# Remodelling a helical minibinder against a hemerythrin-like protein

The starting design is a 67-residue minibinder that lays two helices against a hemerythrin-like domain-containing protein from Bacteroidota. All structures and effects on binding described here are computed, not measured.

Target sequence: MTLTEGLIQEHNAIEEMLSIMRKIAGNIEKDKEFDTKDVEKIIDFLRTFADKCHHGKEETALFPALVLTGISEDNDRVDVMLQEHNIGRGYINGLISGVEDYKKNFANSYGLVSACLTNYVNLLHSHIQKEEDVLFPMANKVLSEQKRIEILEQFEIIEEVVMGHGDIEQYHELLKQLKIKYIDSASQ

Starting binder: MKKLTKAIKVLFYAFVYALFLALDELEDIEKSDPDEIPEYIERFKKAFKLMEESYLELVELIDEEDD

Backbone model:
Amino acid sequence: MTLTEGLIQEHNAIEEMLSIMRKIAGNIEKDKEFDTKDVEKIIDFLRTFADKCHHGKEETALFPALVLTGISEDNDRVDVMLQEHNIGRGYINGLISGVEDYKKNFANSYGLVSACLTNYVNLLHSHIQKEEDVLFPMANKVLSEQKRIEILEQFEIIEEVVMGHGDIEQYHELLKQLKIKYIDSASQ
Amino acid sequence: MKKLTKAIKVLFYAFVYALFLALDELEDIEKSDPDEIPEYIERFKKAFKLMEESYLELVELIDEEDD
């Protein structure tokens, strides 16, 4: 499996979560309430699977390799992707704060949660498209076979450190359960 | 020099990310069962190696610009 194929598979899982988050945000706008345990589990997925592991692999292994090729256009694109990762981290922090406020019954706290969900979804959907349509094809073009092997070895280390044994399976099961609750039940 | 500045920024973020990975393993050691400590130490060493590699890439970049 090539390095970008693995990243794209992770993008598919993230996109599934984005669909769930969009549905939850819509429900919050309508109902002014949400299941705090579900949103807390989503926050864990975003911080660990999407950010610490997936973005960590990009930021620690892929992006450095791209900027070291010396192609100026690559540096600009990588810098934009890095900035968007940081903006996404801001929305995750907003989610955490909003859930805390909601548990304390602070006024309009559900609105902050809904807004952060929506903003994260819109950001990451566009971000993923830019990576898959532009950055990854560029990476496949400019990186040597030897460099791709080195990046894959670094990915494995990051996956082992962040996910360990069994952690990925809990996130797959979470996606399955949330899809049933928010997507499949709503399709009627 | 905007090109160099962006490359330095990217490599610095890589270094910091690897540092935080290593620190997380150390924090987990404090909370872990004794039987798990060898695994945390091994993961710490791996994260630390990533951090060293990011440092060496940064040094190589700086040395290339001095030529």
């Amino acid at each position: 499996m090539t390095l970008t194929e693995g990243l794209i598979q992770e993008h598919n899982a993230i996109e599934e979560m984005l669909s769930i988050m969009r549905k939850i945000a819509g429900n919050i706008e309508k109902d002014k309430e949400f299941d705090t345990k579900d949103v807390e589990k989503i926050i864990d997925f975003l911080r660990t699977f999407a950010d610490k592991c997936h973005h960590g692999k990009e930021e620690t292994a892929l992006f450095p390799a791209l900027v070291l090729t010396g192609i100026s256009e690559d540096n600009d694109r990588v810098d934009v992707m890095l900035q968007e990762h940081n903006i996404g981290r801001g929305y995750i922090n907003g989610l955490i704060s909003g859930v805390e406020d909601y548990k304390k019954n602070f006024a309009n706290s559900y609105g902050l949660v809904s807004a952060c969900l929506t903003n994260y979804v819109n950001l990451l959907h566009s971000h993923i498209q830019k990576e898959e349509d532009v950055l990854f094809p560029m990476a496949n073009k400019v990186l040597s076979e030897q460099k791709r092997i080195e990046i894959l070895e670094q990915f494995e280390i990051i996956e082992e450190v962040v996910m360990g044994h069994g952690d990925i399976e809990q996130y797959h099961e979470l996606l399955k359960q949330l899809k049933i609750k928010y997507i499949d039940s709503a399709s009627q | 020099m905007k090109k160099l500045t962006k490359a330095i920024k990217v490599l610095f973020y890589a270094f910091v990310y690897a540092l935080f990975l290593a620190l997380d393993e150390l924090e987990d050691i404090e909370k872990s069962d004794p039987d798990e400590i060898p695994e945390y130490i091994e993961r710490f060493k791996k994260a630390f190696k990533l951090m060293e590699e990011s440092y060496l890439e940064l040094v190589e970049l700086i040395d290339e610009e001095d030529d």

On the binder's first helix, Val10 and Leu11 cover a hydrophobic patch formed by the target's Phe63, Pro64, Val67, Leu68 and Val78. Binder Lys6, Lys9 and Asp24 form salt bridges with target Asp76, Asp79 and Lys52, respectively. The second helix runs past the target's Gln154 to Val161.

Each mutant is made from the baseline, the best design so far, and compared with it. Changes always refer to binder positions.

## 1. K3L+K6R+A14P

Our calculations indicate that K3L+K6R+A14P strongly disfavors complex formation. No reliable pose emerges, so only the old contacts can guide us. Binder Lys3 makes a backbone hydrogen bond with target Asn75, Lys6 pairs with target Asp76, and Ala14 rests on target Thr60. Proline lacks the amide hydrogen a helix needs, making a distorted first helix a plausible cause.

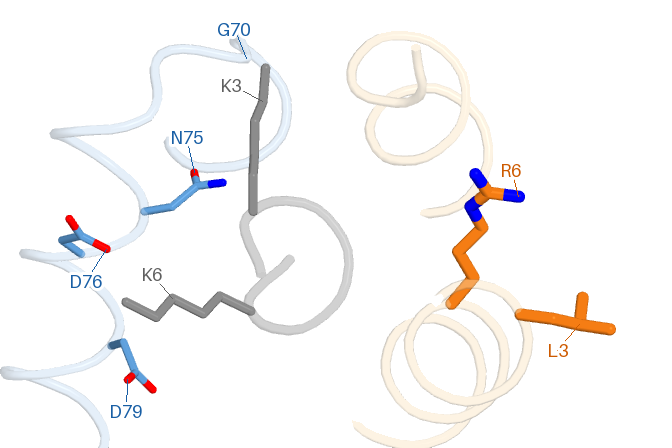
K3L and K6R are overlaid on the earlier pose near target Asn75, Asp76 and Asp79, with old side chains gray, new ones orange and target residues blue. Here and below, any dashes link polar atoms that lie close in one sampled model; the text counts only contacts that most of the models share.

## 2. K6A+Y13H+L21M

The predicted affinity of K6A+Y13H+L21M shows little departure from the baseline. Ala6 gives up the salt bridge to target Asp76, and the bridge from binder Asp24 to target Lys52 also disappears. His13 hydrogen-bonds to target Glu59 instead of Asn86, while Met21 adds target Ile158 to its contact with Val161. Gains and losses may cancel, and the starting design stays.

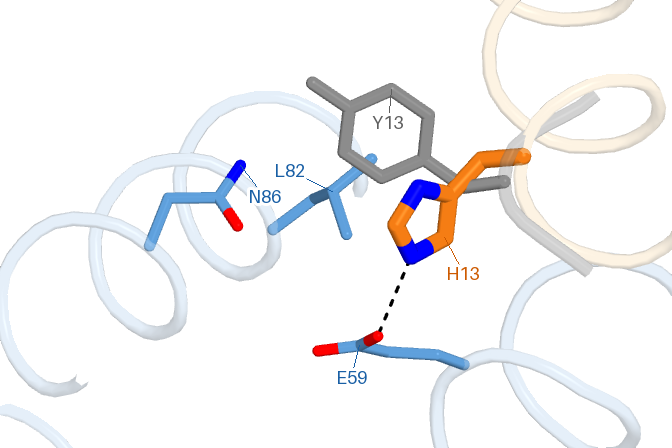
Y13H is shown with target Glu59, Leu82 and Asn86.

## 3. Y13N+Y17F

For Y13N+Y17F, predicted binding is higher. The compact Asn13 still touches target Leu82 but switches its hydrogen bond from Asn86 to Glu59, whose carboxylate is a good acceptor for an amide. Phe17 stays against target Lys52 and Gly56 and also reaches Glu59. Removing the hydroxyl may let the ring settle better on this helix, though neither change is tested alone. Both enter the baseline.

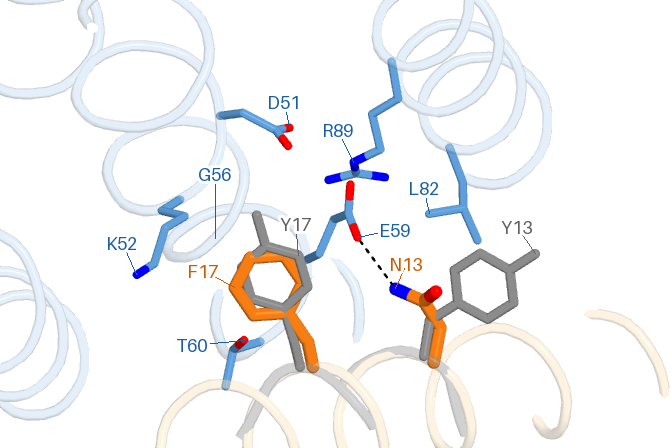
Y13N and Y17F are shown with target Lys52, Gly56, Glu59 and Leu82.

## 4. V10L+L21N

When you put V10L+L21N into the binder, modelled affinity falls sharply. Leu10 keeps the target's Phe63, Pro64 and Val67 but trades Val78 for Leu82. Nearby, binder Lys6 shifts its salt bridge from target Asp76 to Asp79, suggesting that the longer Leu10 disturbs the fit. Asn21 also puts a polar amide against target Val161, which leucine only grazes. The baseline keeps Val10 and Leu21.

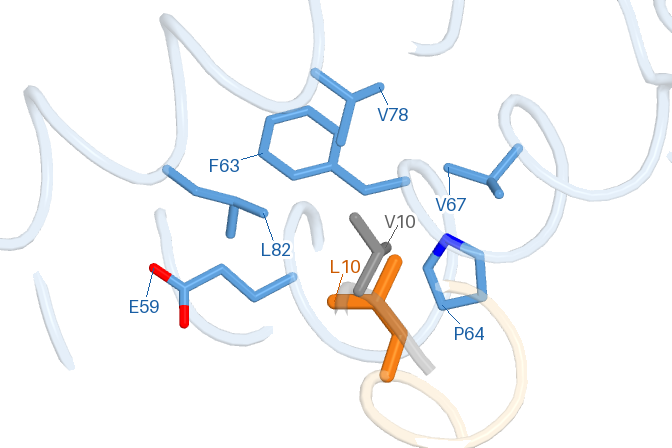
V10L is shown among target Phe63, Pro64, Val67, Val78 and Leu82.

## 5. N13F+A14S+L50Y

With N13F+A14S+L50Y, predicted target engagement is greatly reduced, and the model cannot place the binder with confidence. Phenylalanine cannot reproduce Asn13's hydrogen bond to target Glu59, and serine adds polarity beside target Thr60. On the second helix, tyrosine may be too bulky where Leu50 meets target Ile157 and Ile158. These explanations are tentative, and the mutant is dropped.

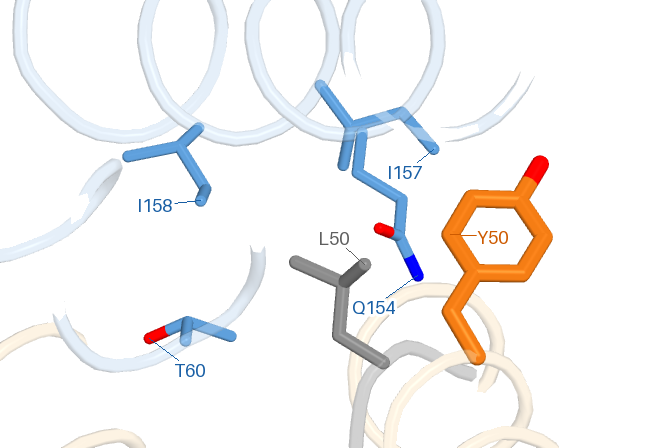
L50Y is overlaid on the earlier pose beside target Gln154, Ile157 and Ile158.

## 6. E25L+I37L

E25L+I37L is calculated to favor complex formation. Leu25 only brushes target Val161, which Glu25 lies against, and position 37 has no lasting target contact either way. Elsewhere, binder Leu21 settles onto target Val161 and Val162 and Phe17 reaches target Arg89, while the second helix loses its contacts with target Gln154. The benefit may be indirect, perhaps from removing a charge beside a nonpolar surface. Both changes are carried forward.

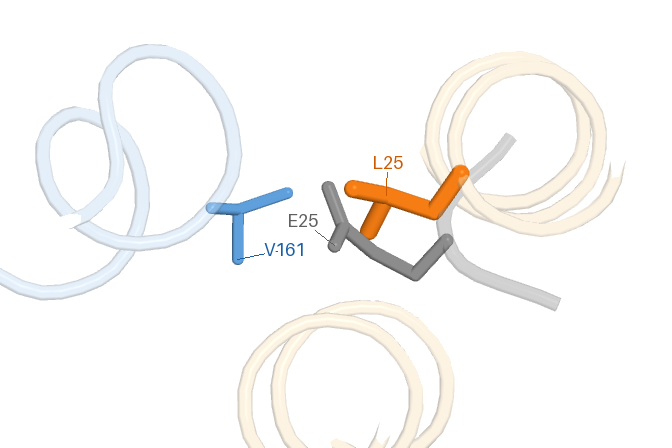
E25L is shown beside target Val161.

## 7. A14H+E39Y

A14H+E39Y brings a steep decline in predicted affinity. Where Ala14 makes only glancing contact, histidine presses on target Thr60 and Pro64 and hydrogen-bonds to the Thr60 backbone. Tyr39 retains glutamate's bond to the backbone of target His165 and adds contact with Gly164. These added contacts do not explain the decline, although crowding at position 14 is possible. Neither change is kept.

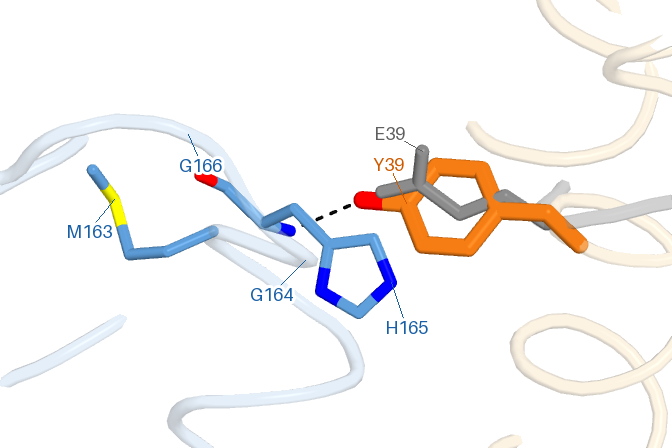
E39Y is shown by the target loop containing Gly164 and His165.

## 8. F17D+L50W+E57Y

For F17D+L50W+E57Y, computed binding is far lower, with no dependable pose. Aspartate removes the ring that spans the target from Lys52 to Thr60 and would place a negative charge near Glu59. Large aromatics also replace Leu50, next to target Ile157 and Ile158, and Glu57, next to target Leu68. Any of these could contribute, and the baseline stands.

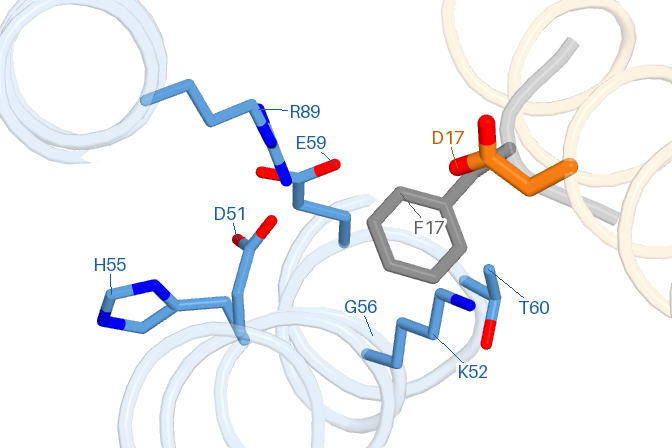
F17D is shown with target Lys52, Gly56, Glu59, Thr60 and Arg89.

## 9. L11Y+K46F

Introduce L11Y+K46F and the expected affinity falls. Tyr11 touches the same target residues as leucine, Pro64 and Leu68, but binder Val10 loses target Val78, hinting that the ring displaces the helix. Phe46 lies against target Glu160 without the charge that lets lysine form a salt bridge there. The mutant is set aside.

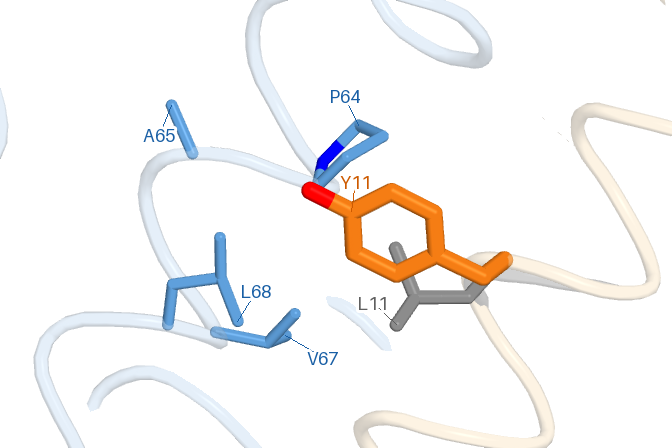
L11Y is shown with target Pro64, Val67 and Leu68.

## 10. L21E+R43Y

The modelled effect of L21E+R43Y is weaker target engagement. Binder Arg43 hydrogen-bonds to the backbone of target Glu160, Val161 and Val162, near a helix end where exposed carbonyls suit a positive donor. Tyrosine bonds to the Gly164 backbone instead, probably a poorer arrangement. Glu21 meanwhile loses target Lys52 and sets a charge against nonpolar Val161 and Val162. Leu21 and Arg43 stay.

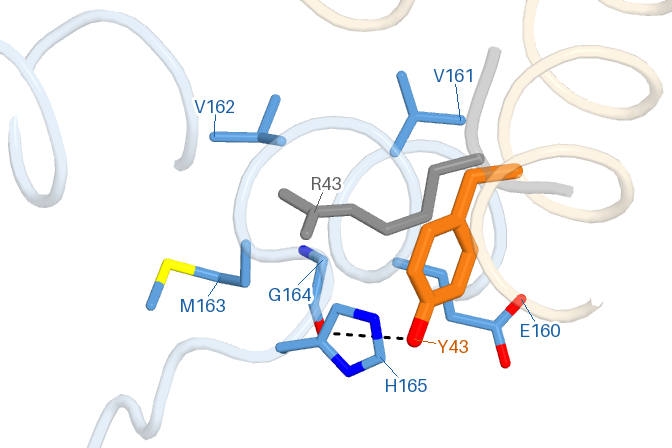
R43Y is shown along the target segment from Glu160 to His165.

## 11. D24V+K46E+E57Q

According to the calculations, D24V+K46E+E57Q heavily disfavors the complex. Val24 loses aspartate's salt bridge with target Lys52, and Glu46 turns an attraction to target Glu160 into a meeting of like charges. Gln57 keeps glutamate's contact with target Leu68. The disrupted charge pairs are the likeliest explanation, and the baseline is unchanged.

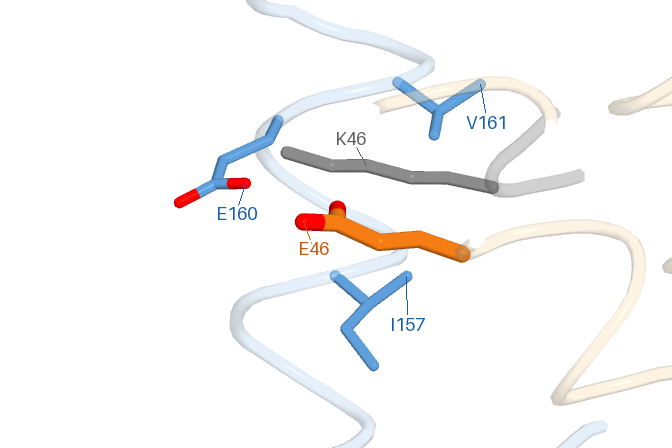
K46E is shown near target Ile157, Glu160 and Val161.

## 12. N13S+L50I

N13S+L50I leaves predicted affinity about level with the baseline. Ser13 keeps contact with target Leu82 but loses the hydrogen bond to Glu59. Ile50 preserves leucine's packing on target Ile157 and Ile158 and adds Thr60. Either the hydrogen bond matters little or the new packing offsets its loss. Neither change is adopted.

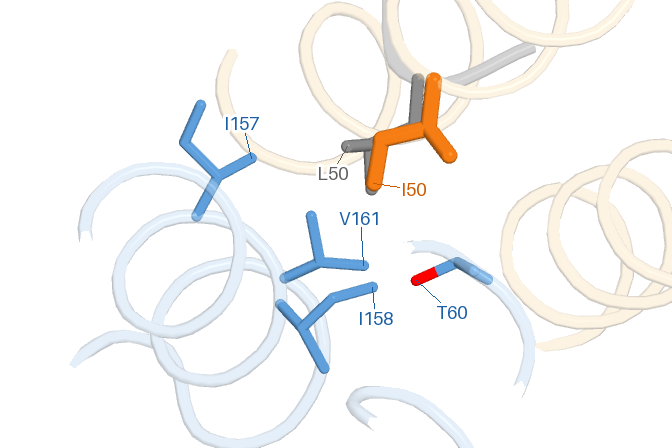
L50I is shown with target Thr60, Ile157 and Ile158.

## 13. F17Y+K46D

For F17Y+K46D, modelled binding is lower. Tyr17 hydrogen-bonds to the backbone of target Asp51 and Lys52 but gives up phenylalanine's packing on Lys52, Glu59 and Arg89. Asp46 touches target Ile157 and forfeits the bridge to Glu160. The result fits the preferences suggested by mutants 3, 9 and 11, without separating the two changes. Phe17 and Lys46 remain.

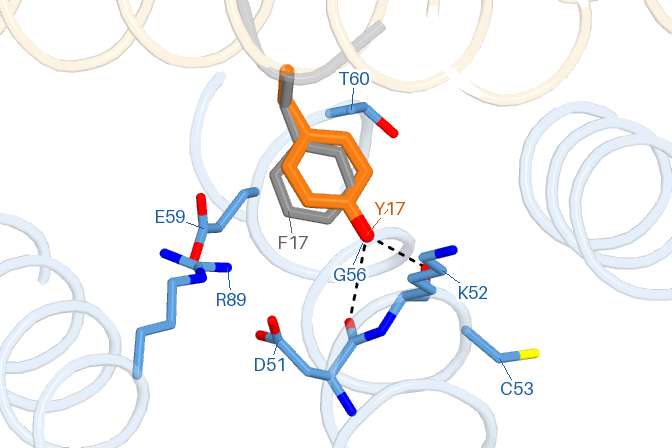
F17Y is shown with target Asp51, Lys52, Gly56 and Thr60.

## 14. K3G+A7K+A18T

When you introduce K3G+A7K+A18T, predicted affinity rises. Thr18 reaches target Thr60, where alanine has no consistent contact, and Lys7 retains alanine's contact with target Val67. Gly3 sheds lysine's interactions with target Gly70 and Ser72 and only skims Asn75. Threonine may fill a small gap, but the credit cannot be assigned to one change. All three join the baseline.

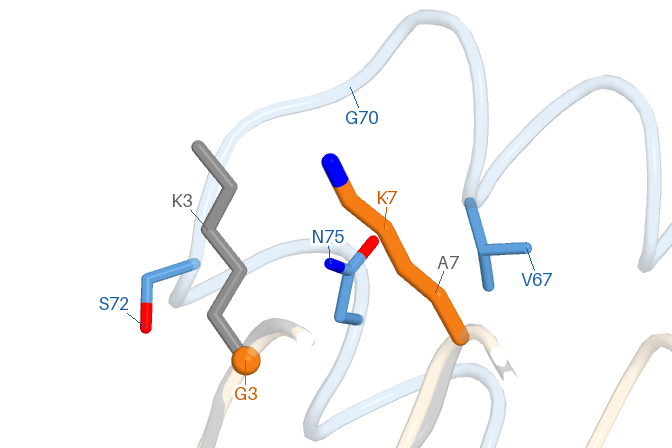
K3G and A7K are shown with target Val67, Gly70, Ser72 and Asn75.

## 15. V10N+L25I+E57V

V10N+L25I+E57V reduces computed target engagement. Asn10 still meets target Phe63 and Val67 but loses Pro64 and Val78, and its amide is poorly matched to this hydrophobic patch. Positions 25 and 57 have only marginal target contact before and after, so position 10 is the most plausible cause. The mutant is not retained.

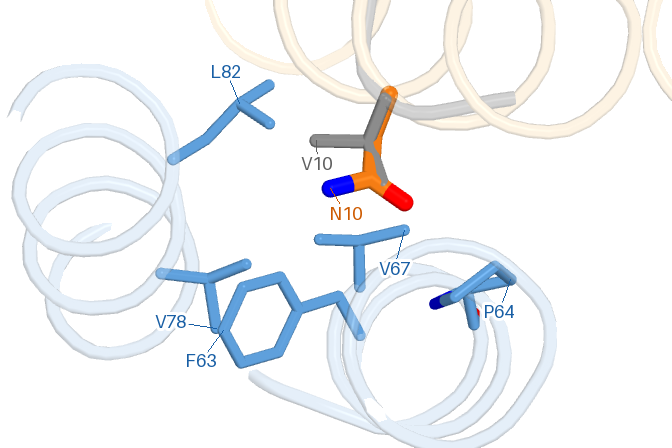
V10N is shown among target Phe63, Pro64, Val67 and Val78.

## What this target wants from a binder

The best design is mutant 14, which carries K3G+A7K+Y13N+Y17F+A18T+E25L+I37L. Its interface is modelled with confidence, and it is predicted to bind far better than the starting design.

Final binder: MKGLTKKIKVLFNAFVFTLFLALDLLEDIEKSDPDELPEYIERFKKAFKLMEESYLELVELIDEEDD

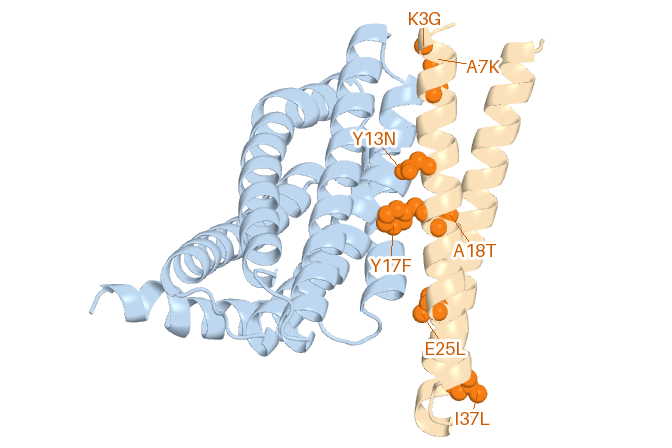
The final complex shows the target in pale blue, the binder in pale orange and side chains that differ from the start as orange spheres.

Because changes are always tested in groups, the preferences at individual positions are inferences. The predictions favor closely fitted nonpolar side chains at the core: binder Val10 and Leu11 on the patch around target Pro64, Phe17 over target Gly56, Leu21 by target Val161 and Val162, and leucine or isoleucine at 50 against target Ile157 and Ile158. Beside target Thr60, they favor alanine at 14 and accommodate threonine at 18. Position 13 is more permissive, with asparagine or serine serving similarly.

Around that core, the predictions favor keeping binder Lys46 opposite target Glu160 and Arg43 against the neighboring target backbone. Binder Lys6, Lys9 and Asp24 provide further charge pairs, although mutant 2 suggests that those at 6 and 24 can be lost when other contacts compensate.

The predictions argue against proline or histidine at 14, polar replacements at 10, a longer side chain there, aspartate at 17, large aromatics at 11 or 50, and acidic residues at 46. Mutants with these features all bind less well in the models, sometimes despite gaining contacts.